Substitutions in a minibinder against a bacterial CHRD domain-containing protein

Target sequence: MKRLILFAMLGCAPIAGAWAQTPNNEFIGNLRGANEVPALSTTAKGEFRSYVYNGTLRFKLSYGRLEGSVTQAHIHLGQPAVNGGIAVWLCSNMASPPTPPGVMPCPPAPATITGIITPNMVVGPAAQGLAPGEFNELIRSMLKGITYANVHSDLFPGGEARGKVNPP

Starting binder sequence: GTILSVVVNRLADGSLEIIVDYEDPSDDDDPNDVDVVMEENADGTYTFFFKFDDGDTSVTTVRPN

Computed backbone of the complex, before any changes:
Amino acid sequence: MKRLILFAMLGCAPIAGAWAQTPNNEFIGNLRGANEVPALSTTAKGEFRSYVYNGTLRFKLSYGRLEGSVTQAHIHLGQPAVNGGIAVWLCSNMASPPTPPGVMPCPPAPATITGIITPNMVVGPAAQGLAPGEFNELIRSMLKGITYANVHSDLFPGGEARGKVNPP
Amino acid sequence: GTILSVVVNRLADGSLEIIVDYEDPSDDDDPNDVDVVMEENADGTYTFFFKFDDGDTSVTTVRPN
């Protein structure tokens, strides 16, 4: 048995009739230094791709051309041009805290990693109204385009490559 | 493949959460083995058209919770 979790905005009927729609289970982000807050002039680039399957978020993250050495990568709750709290850890080379148990290391760039995000890996941010474990609320935020993927480095601890995460 | 259930939850922001349980071929864990198209009906229900990679199709109409 498999489970798909799909999200859709309410359809607008055209004047001539109802629409057929493809619900979304995929979320992508293109990571660039220009999307940082404040913006960075850096050679860094990355790509985040994901899909919802069986109550989990399956992801692929790639990053390269970093000017610094990668330290960690996350999904954050924040709209474009705003810095928001960490919702999910994708990888981390940082000791603890705050790295949660079971977070994989970030390989040196250029790298591609894959992983599975389970509901218990959603850490917040509670101050922004996303409680720990609220997986479906995180996915709703990704549908709305108010989340971003971020790769951090020792040279740019606040993030070196950033991209809004939303449906393709 | 076979559709086991479809649940539609209407969320406070007006979006839909759609939860589909289904049976797939036993040979892999590929989440792309079924395509889904949705239509909104005039009575507020939704019709889902499923197409599996094996060629099976299914049609299900659901009222949101």

The binding effects and structures described here are all predictions, and none has been measured. The site centers on the target's N-terminal segment. The second strand of the 65-residue binder pairs with it, with L16, I18, V20 and Y22 forming backbone hydrogen bonds to target A8, L6, L4 and K2, respectively. Binder D24, D28 and D33 form salt bridges with target K2, and D21 forms one with target R3. Substitutions always refer to the binder, and each variant is made from and compared with the baseline, the best design so far.

When L11Y, E17L, E39R and Y46W are modeled together, the complex is destabilized. In the baseline, binder L11 packs against target F7 and R140, E17 against F7 and E39 against A20, while Y46 only grazes target L10. The variant has no reliable pose, so the loss cannot be assigned to any one substitution.

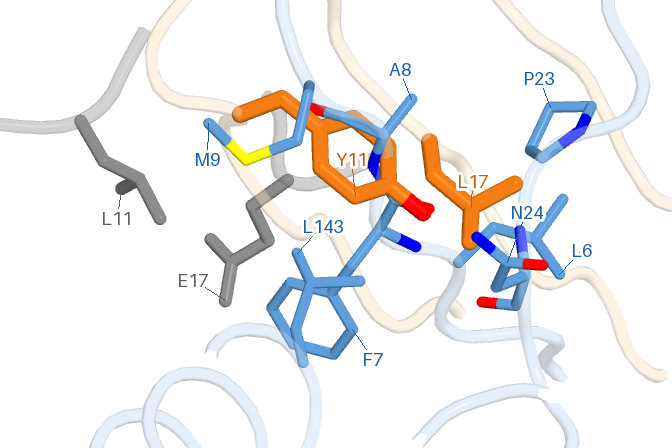
L11Y and E17L overlaid on the baseline pose near target F7 and M9, with old side chains gray, new ones orange and target residues blue. The close-ups each come from a single predicted structure, whose polar contacts are dashed; the text counts only contacts that most of the models share.

One would expect the P31D and D35V variant to bind more weakly than the baseline. Binder loop residue P31 rests on target Y51, whereas D35 in strand 3 has no lasting contact. The variant cannot be placed with confidence, but replacing a rigid, nonpolar ring with a carboxylate may cost both packing and loop shape.

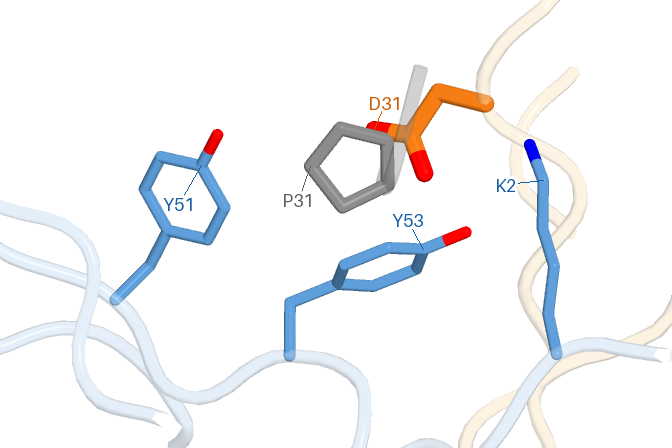
P31D overlaid on the baseline pose near target K2, Y51 and Y53.

With E39S and K51L, binding is expected to increase greatly. In binder strand 3, E39 lay against target A20, whereas S39 packs on target V52 and hydrogen bonds to its backbone. In strand 4, K51 had no stable partner, whereas L51 packs against target L143 and K144. Binder E40, N41 and T57 also gain contacts with target Y53, N54 and R140, respectively, although S15 leaves target M9. A short hydroxyl plausibly lets the strand approach the target backbone, and leucine suits a helix surface where lysine would face like charge. Their separate contributions are unknown, and both are carried into the new baseline.

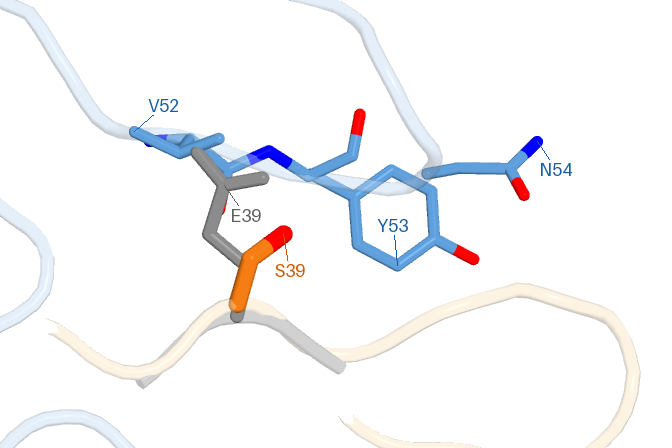
E39S near target V52, Y53 and N54, with the previous binder overlaid on the new pose.

With V36P and V37P, the predicted hold on the target loosens sharply. In the baseline, binder V36 packs on target L6, and V37 on N25 and F27. No dependable pose remains. Proline lacks an amide hydrogen and fits poorly within a sheet, so consecutive prolines probably distort strand 3.

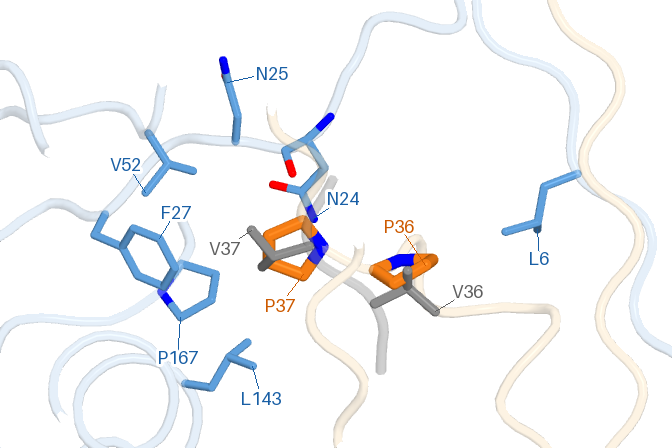
V36P and V37P near target L6, N25 and F27.

In silico, E17R, D30F, D33H and F49I together should lower affinity substantially. They alter binder E17, which lies on target F7; D30, which brushes target K2; D33, which forms a salt bridge with K2; and F49, which packs on target helix residues N136 and I139. Loss of negative charge or aromatic packing could contribute, but the pose is too uncertain to tell.

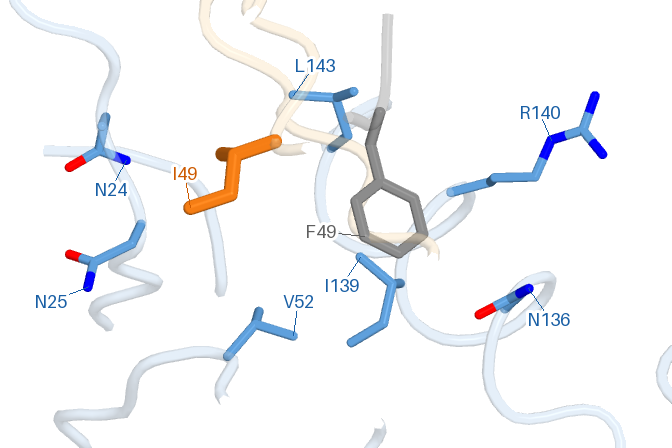
F49I overlaid on the baseline pose near target N136, I139 and L143.

Modeling L16F with E23G strongly destabilizes the complex. The binder adopts a different pose, in which F16 gives up the backbone hydrogen bond of L16 to target A8, bonds instead to target N93 and packs on N93 and P105. G23 loses the marginal contact of E23 with target M1. The new contacts apparently do not compensate for leaving the original strand pairing.

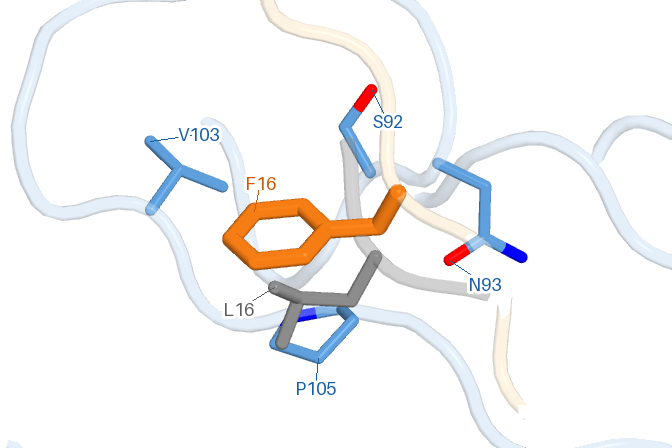
L16F near target N93 and P105, with the previous binder overlaid on the new pose.

The variant with P25D, D35T, E40Q and S58A is expected to bind more tightly than the baseline. Binder position 25 remains without a steady contact, and position 58 still only skims target R140. T35 lightly touches target N24, L143 and P167, where D35 had no partner, and Q40 preserves the packing of E40 on target Y53 and its backbone bond to N54. Elsewhere, binder D28 gains a hydrogen bond and salt bridge to target K2, V36 gains a backbone bond to target N24, and Y22 loses contact with target R3. The benefit may therefore be indirect, perhaps helped by threonine's preference for strands. All four substitutions enter the baseline.

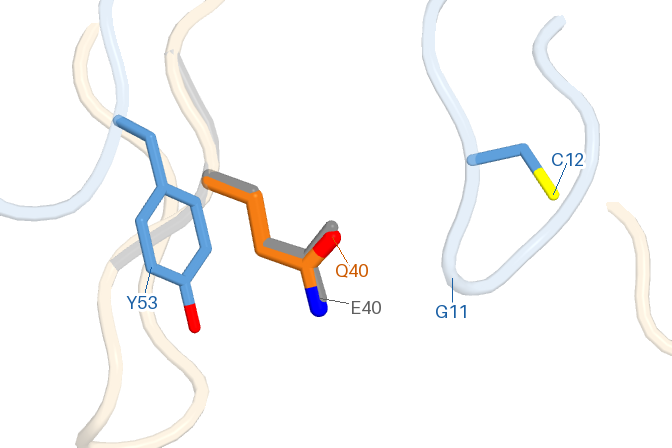
E40Q near target G11, C12 and Y53.

Once V37T and L51T are introduced, binding is expected to fall far below the baseline. Binder V37 packs among target N24, N25, F27 and L143, and L51 against L143 and K144. The variant yields no credible pose. Threonine puts a hydroxyl in place of a valine methyl and is shorter than leucine, so both substitutions plausibly weaken the nonpolar patch around target L143.

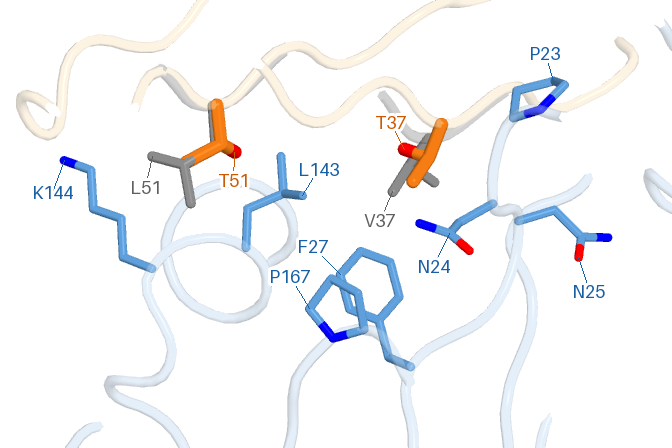
V37T and L51T overlaid on the baseline pose near target F27, L143 and K144.

With V37G and Q40K, the modeled hold on the target loosens considerably. Binder G37 only grazes target P23, N24 and L143, losing the packing of valine, while K40 retains the contacts of Q40 with target Y53 and N54. Binder T35, V36 and S39 gain contacts, but A42, F49 and T57 lose their packing on target N54, L143 and K144, respectively. The missing valine side chain is the likelier cause, although it is not tested alone.

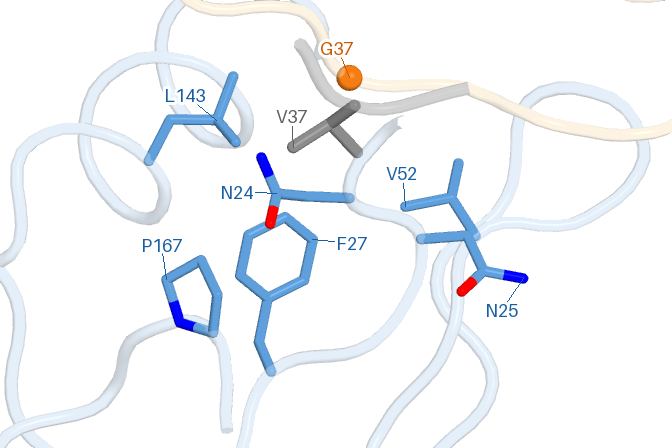
V37G near target N24, N25, F27 and L143.

In silico, I18V with Y46R should lower affinity. Binder V18 keeps the backbone bond and packing with target L6 but no longer reaches F7, and R46 loses the faint contact of Y46 with target L10. Binder Y22 gains packing on target R3, while the V36 bond to target N24 and the A42 packing on N54 disappear. The additional carbon of isoleucine may help fill the space beside target F7.

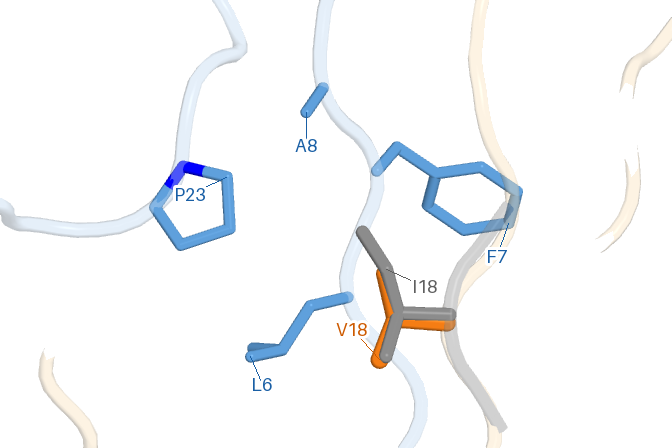
I18V near target L6 and F7.

When E17W and D29S are modeled, the complex is markedly destabilized. Binder E17 lies against target F7, and loop residue D29 has no persistent contact. Tryptophan might seem a natural partner for phenylalanine, but no convincing pose emerges, and the baseline contacts do not explain the size of the loss.

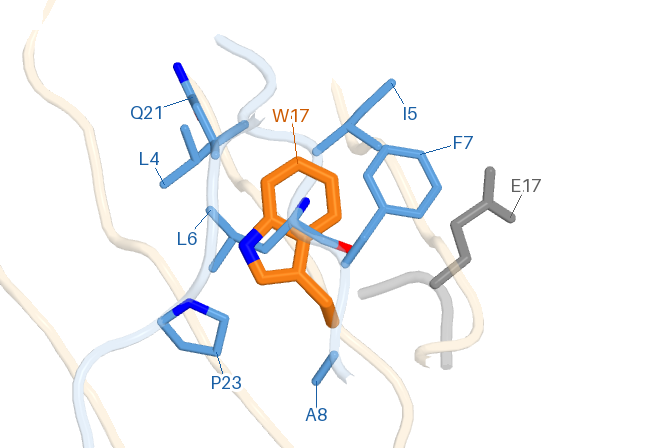
E17W overlaid on the baseline pose near target I5 and F7.

One would expect the Y22D and P31L variant to bind much more weakly. Binder Y22 both pairs with the backbone of target K2 and packs against it, while P31 now only brushes target L4 and Q21. The variant's placement is unresolved. Aspartate complements lysine in charge, but it offers little packing surface and is a poor strand former, which may matter more here.

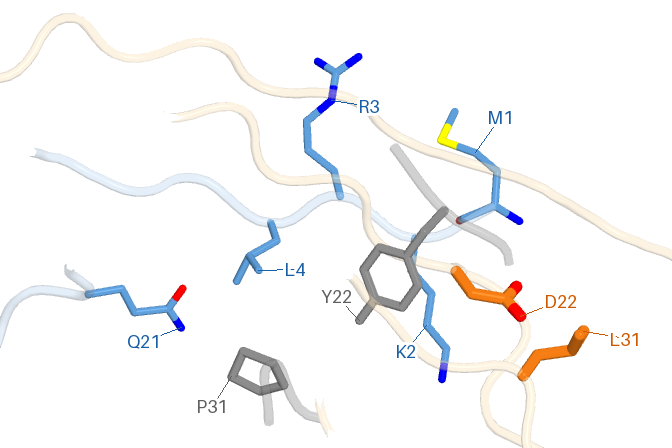
Y22D and P31L overlaid on the baseline pose near target K2, L4 and Q21.

With E23D and A58S, binding is expected to decrease steeply, and the pose becomes unreliable. Binder E23 and A58 make only glancing contact with target M1 and R140, respectively. These contacts do not account for the result, particularly as A58S restores the starting residue.

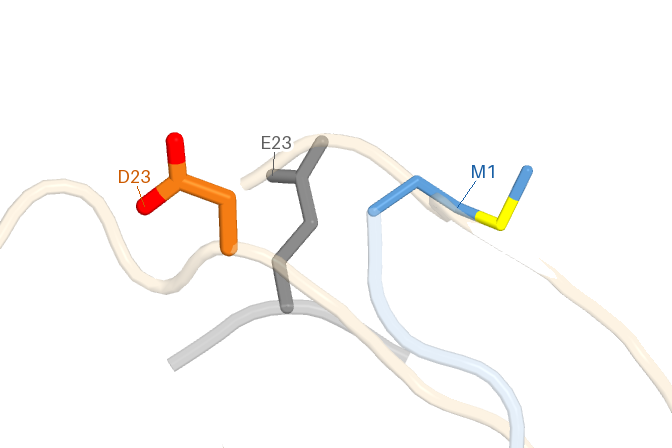
E23D overlaid on the baseline pose near target M1.

With S15D, D28P, T35V and M38V, the computed hold on the target is far looser. In the baseline, binder S15 contacts target M9, D28 engages target K2, and T35 sits at the margin of the interface. Binder M38 packs on target A8 and P23 and pairs with the N24 backbone. Proline removes the charge at 28 and valine shortens the reach at 38, but without a trustworthy pose these remain possible causes only.

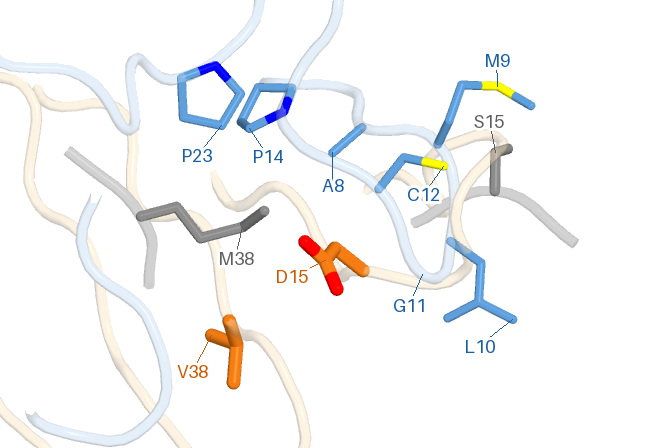
S15D and M38V overlaid on the baseline pose near target A8, M9 and P23.

In silico, S26G with V59I should reduce affinity greatly. Binder S26 makes a backbone hydrogen bond to target K2, and V59 in strand 5 packs on target R140. No pose is well supported. Glycine may loosen the loop and isoleucine may crowd the target helix, although neither effect is isolated.

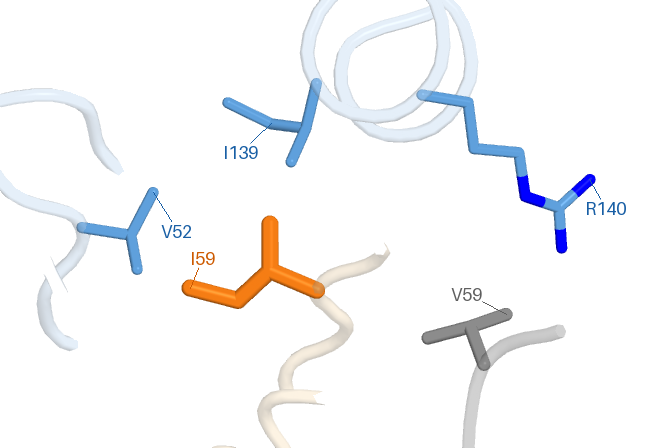
V59I overlaid on the baseline pose near target I139 and R140.

Modeling I18F with A42Q severely destabilizes the complex and leaves its arrangement uncertain. Binder I18 packs on target L6 and F7, while loop residue A42 packs on target N54 and hydrogen bonds to it through the backbone. Both replacements are larger and may not fit. Taken with I18V, the result suggests a narrow size preference at 18, though each variant carries a second substitution.

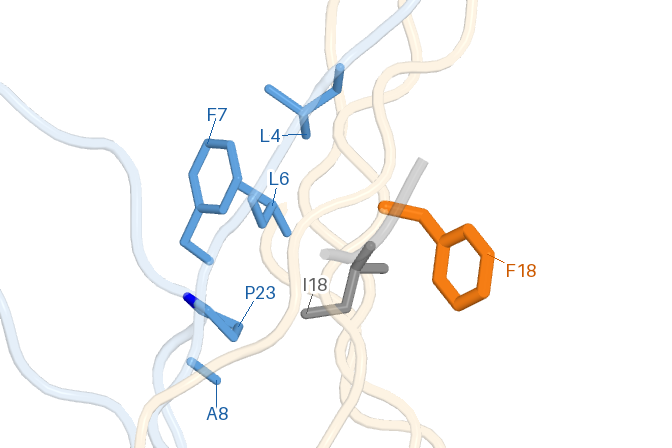
I18F overlaid on the baseline pose near target L6, F7 and P23.

The D33P and A42R variant is expected to bind much more weakly than the baseline. Proline removes the carboxylate through which binder D33 pairs with target K2, and arginine adds bulk where A42 meets target N54. Either could be responsible, since the variant has no settled pose.

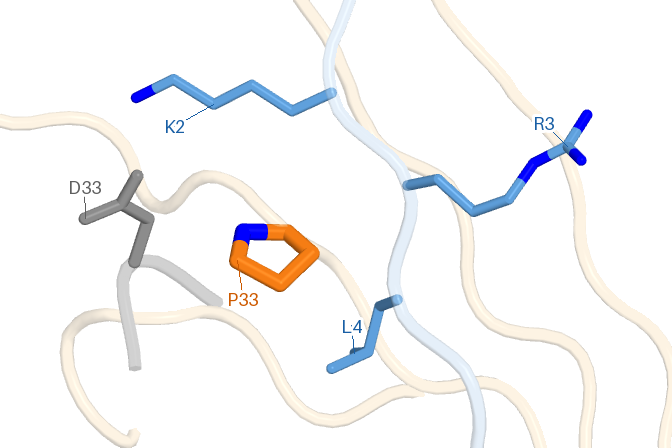
D33P overlaid on the baseline pose near target K2, R3 and L4.

The best design overall combines E39S and K51L with P25D, D35T, E40Q and S58A. It has a confidently modeled interface and is predicted to bind far more tightly than the starting design.

Final binder sequence: GTILSVVVNRLADGSLEIIVDYEDDSDDDDPNDVTVVMSQNADGTYTFFFLFDDGDTAVTTVRPN

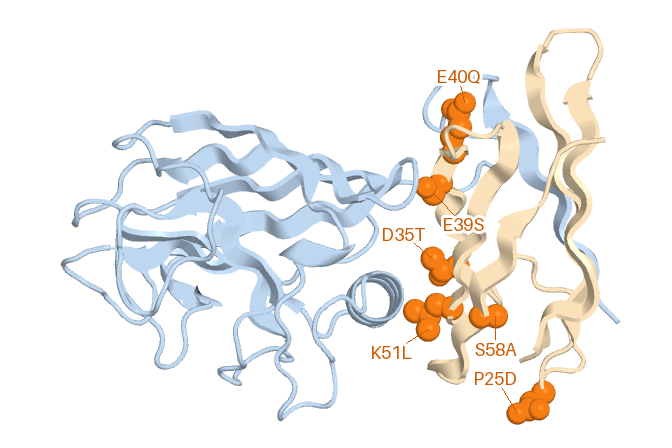
The final complex, with the target pale blue, the binder pale orange and side chains that differ from the start as orange spheres.

The predictions favor a binder that pairs with the target backbone in two regions: along K2 to A8 through binder positions 16 to 22, and at N24 and V52 to N54 through positions 36 to 42. The preferred binder side chains are isoleucine at 18 against target L6 and F7, tyrosine at 22 against K2, a small hydroxyl at 39 beside V52, and a small residue at 42 beside N54. Nonpolar binder residues V37, F49 and L51 cover target L143, while carboxylates at 21, 24, 28 and 33 meet target R3 and K2.

The predictions disfavor prolines in strand 3, polar or missing side chains at binder position 37, a short polar residue at 51, added bulk at 18 or 42, and loss of the acidic residues around target K2. Because every variant combines substitutions and many lack a reliable pose, these preferences for individual positions remain inferences.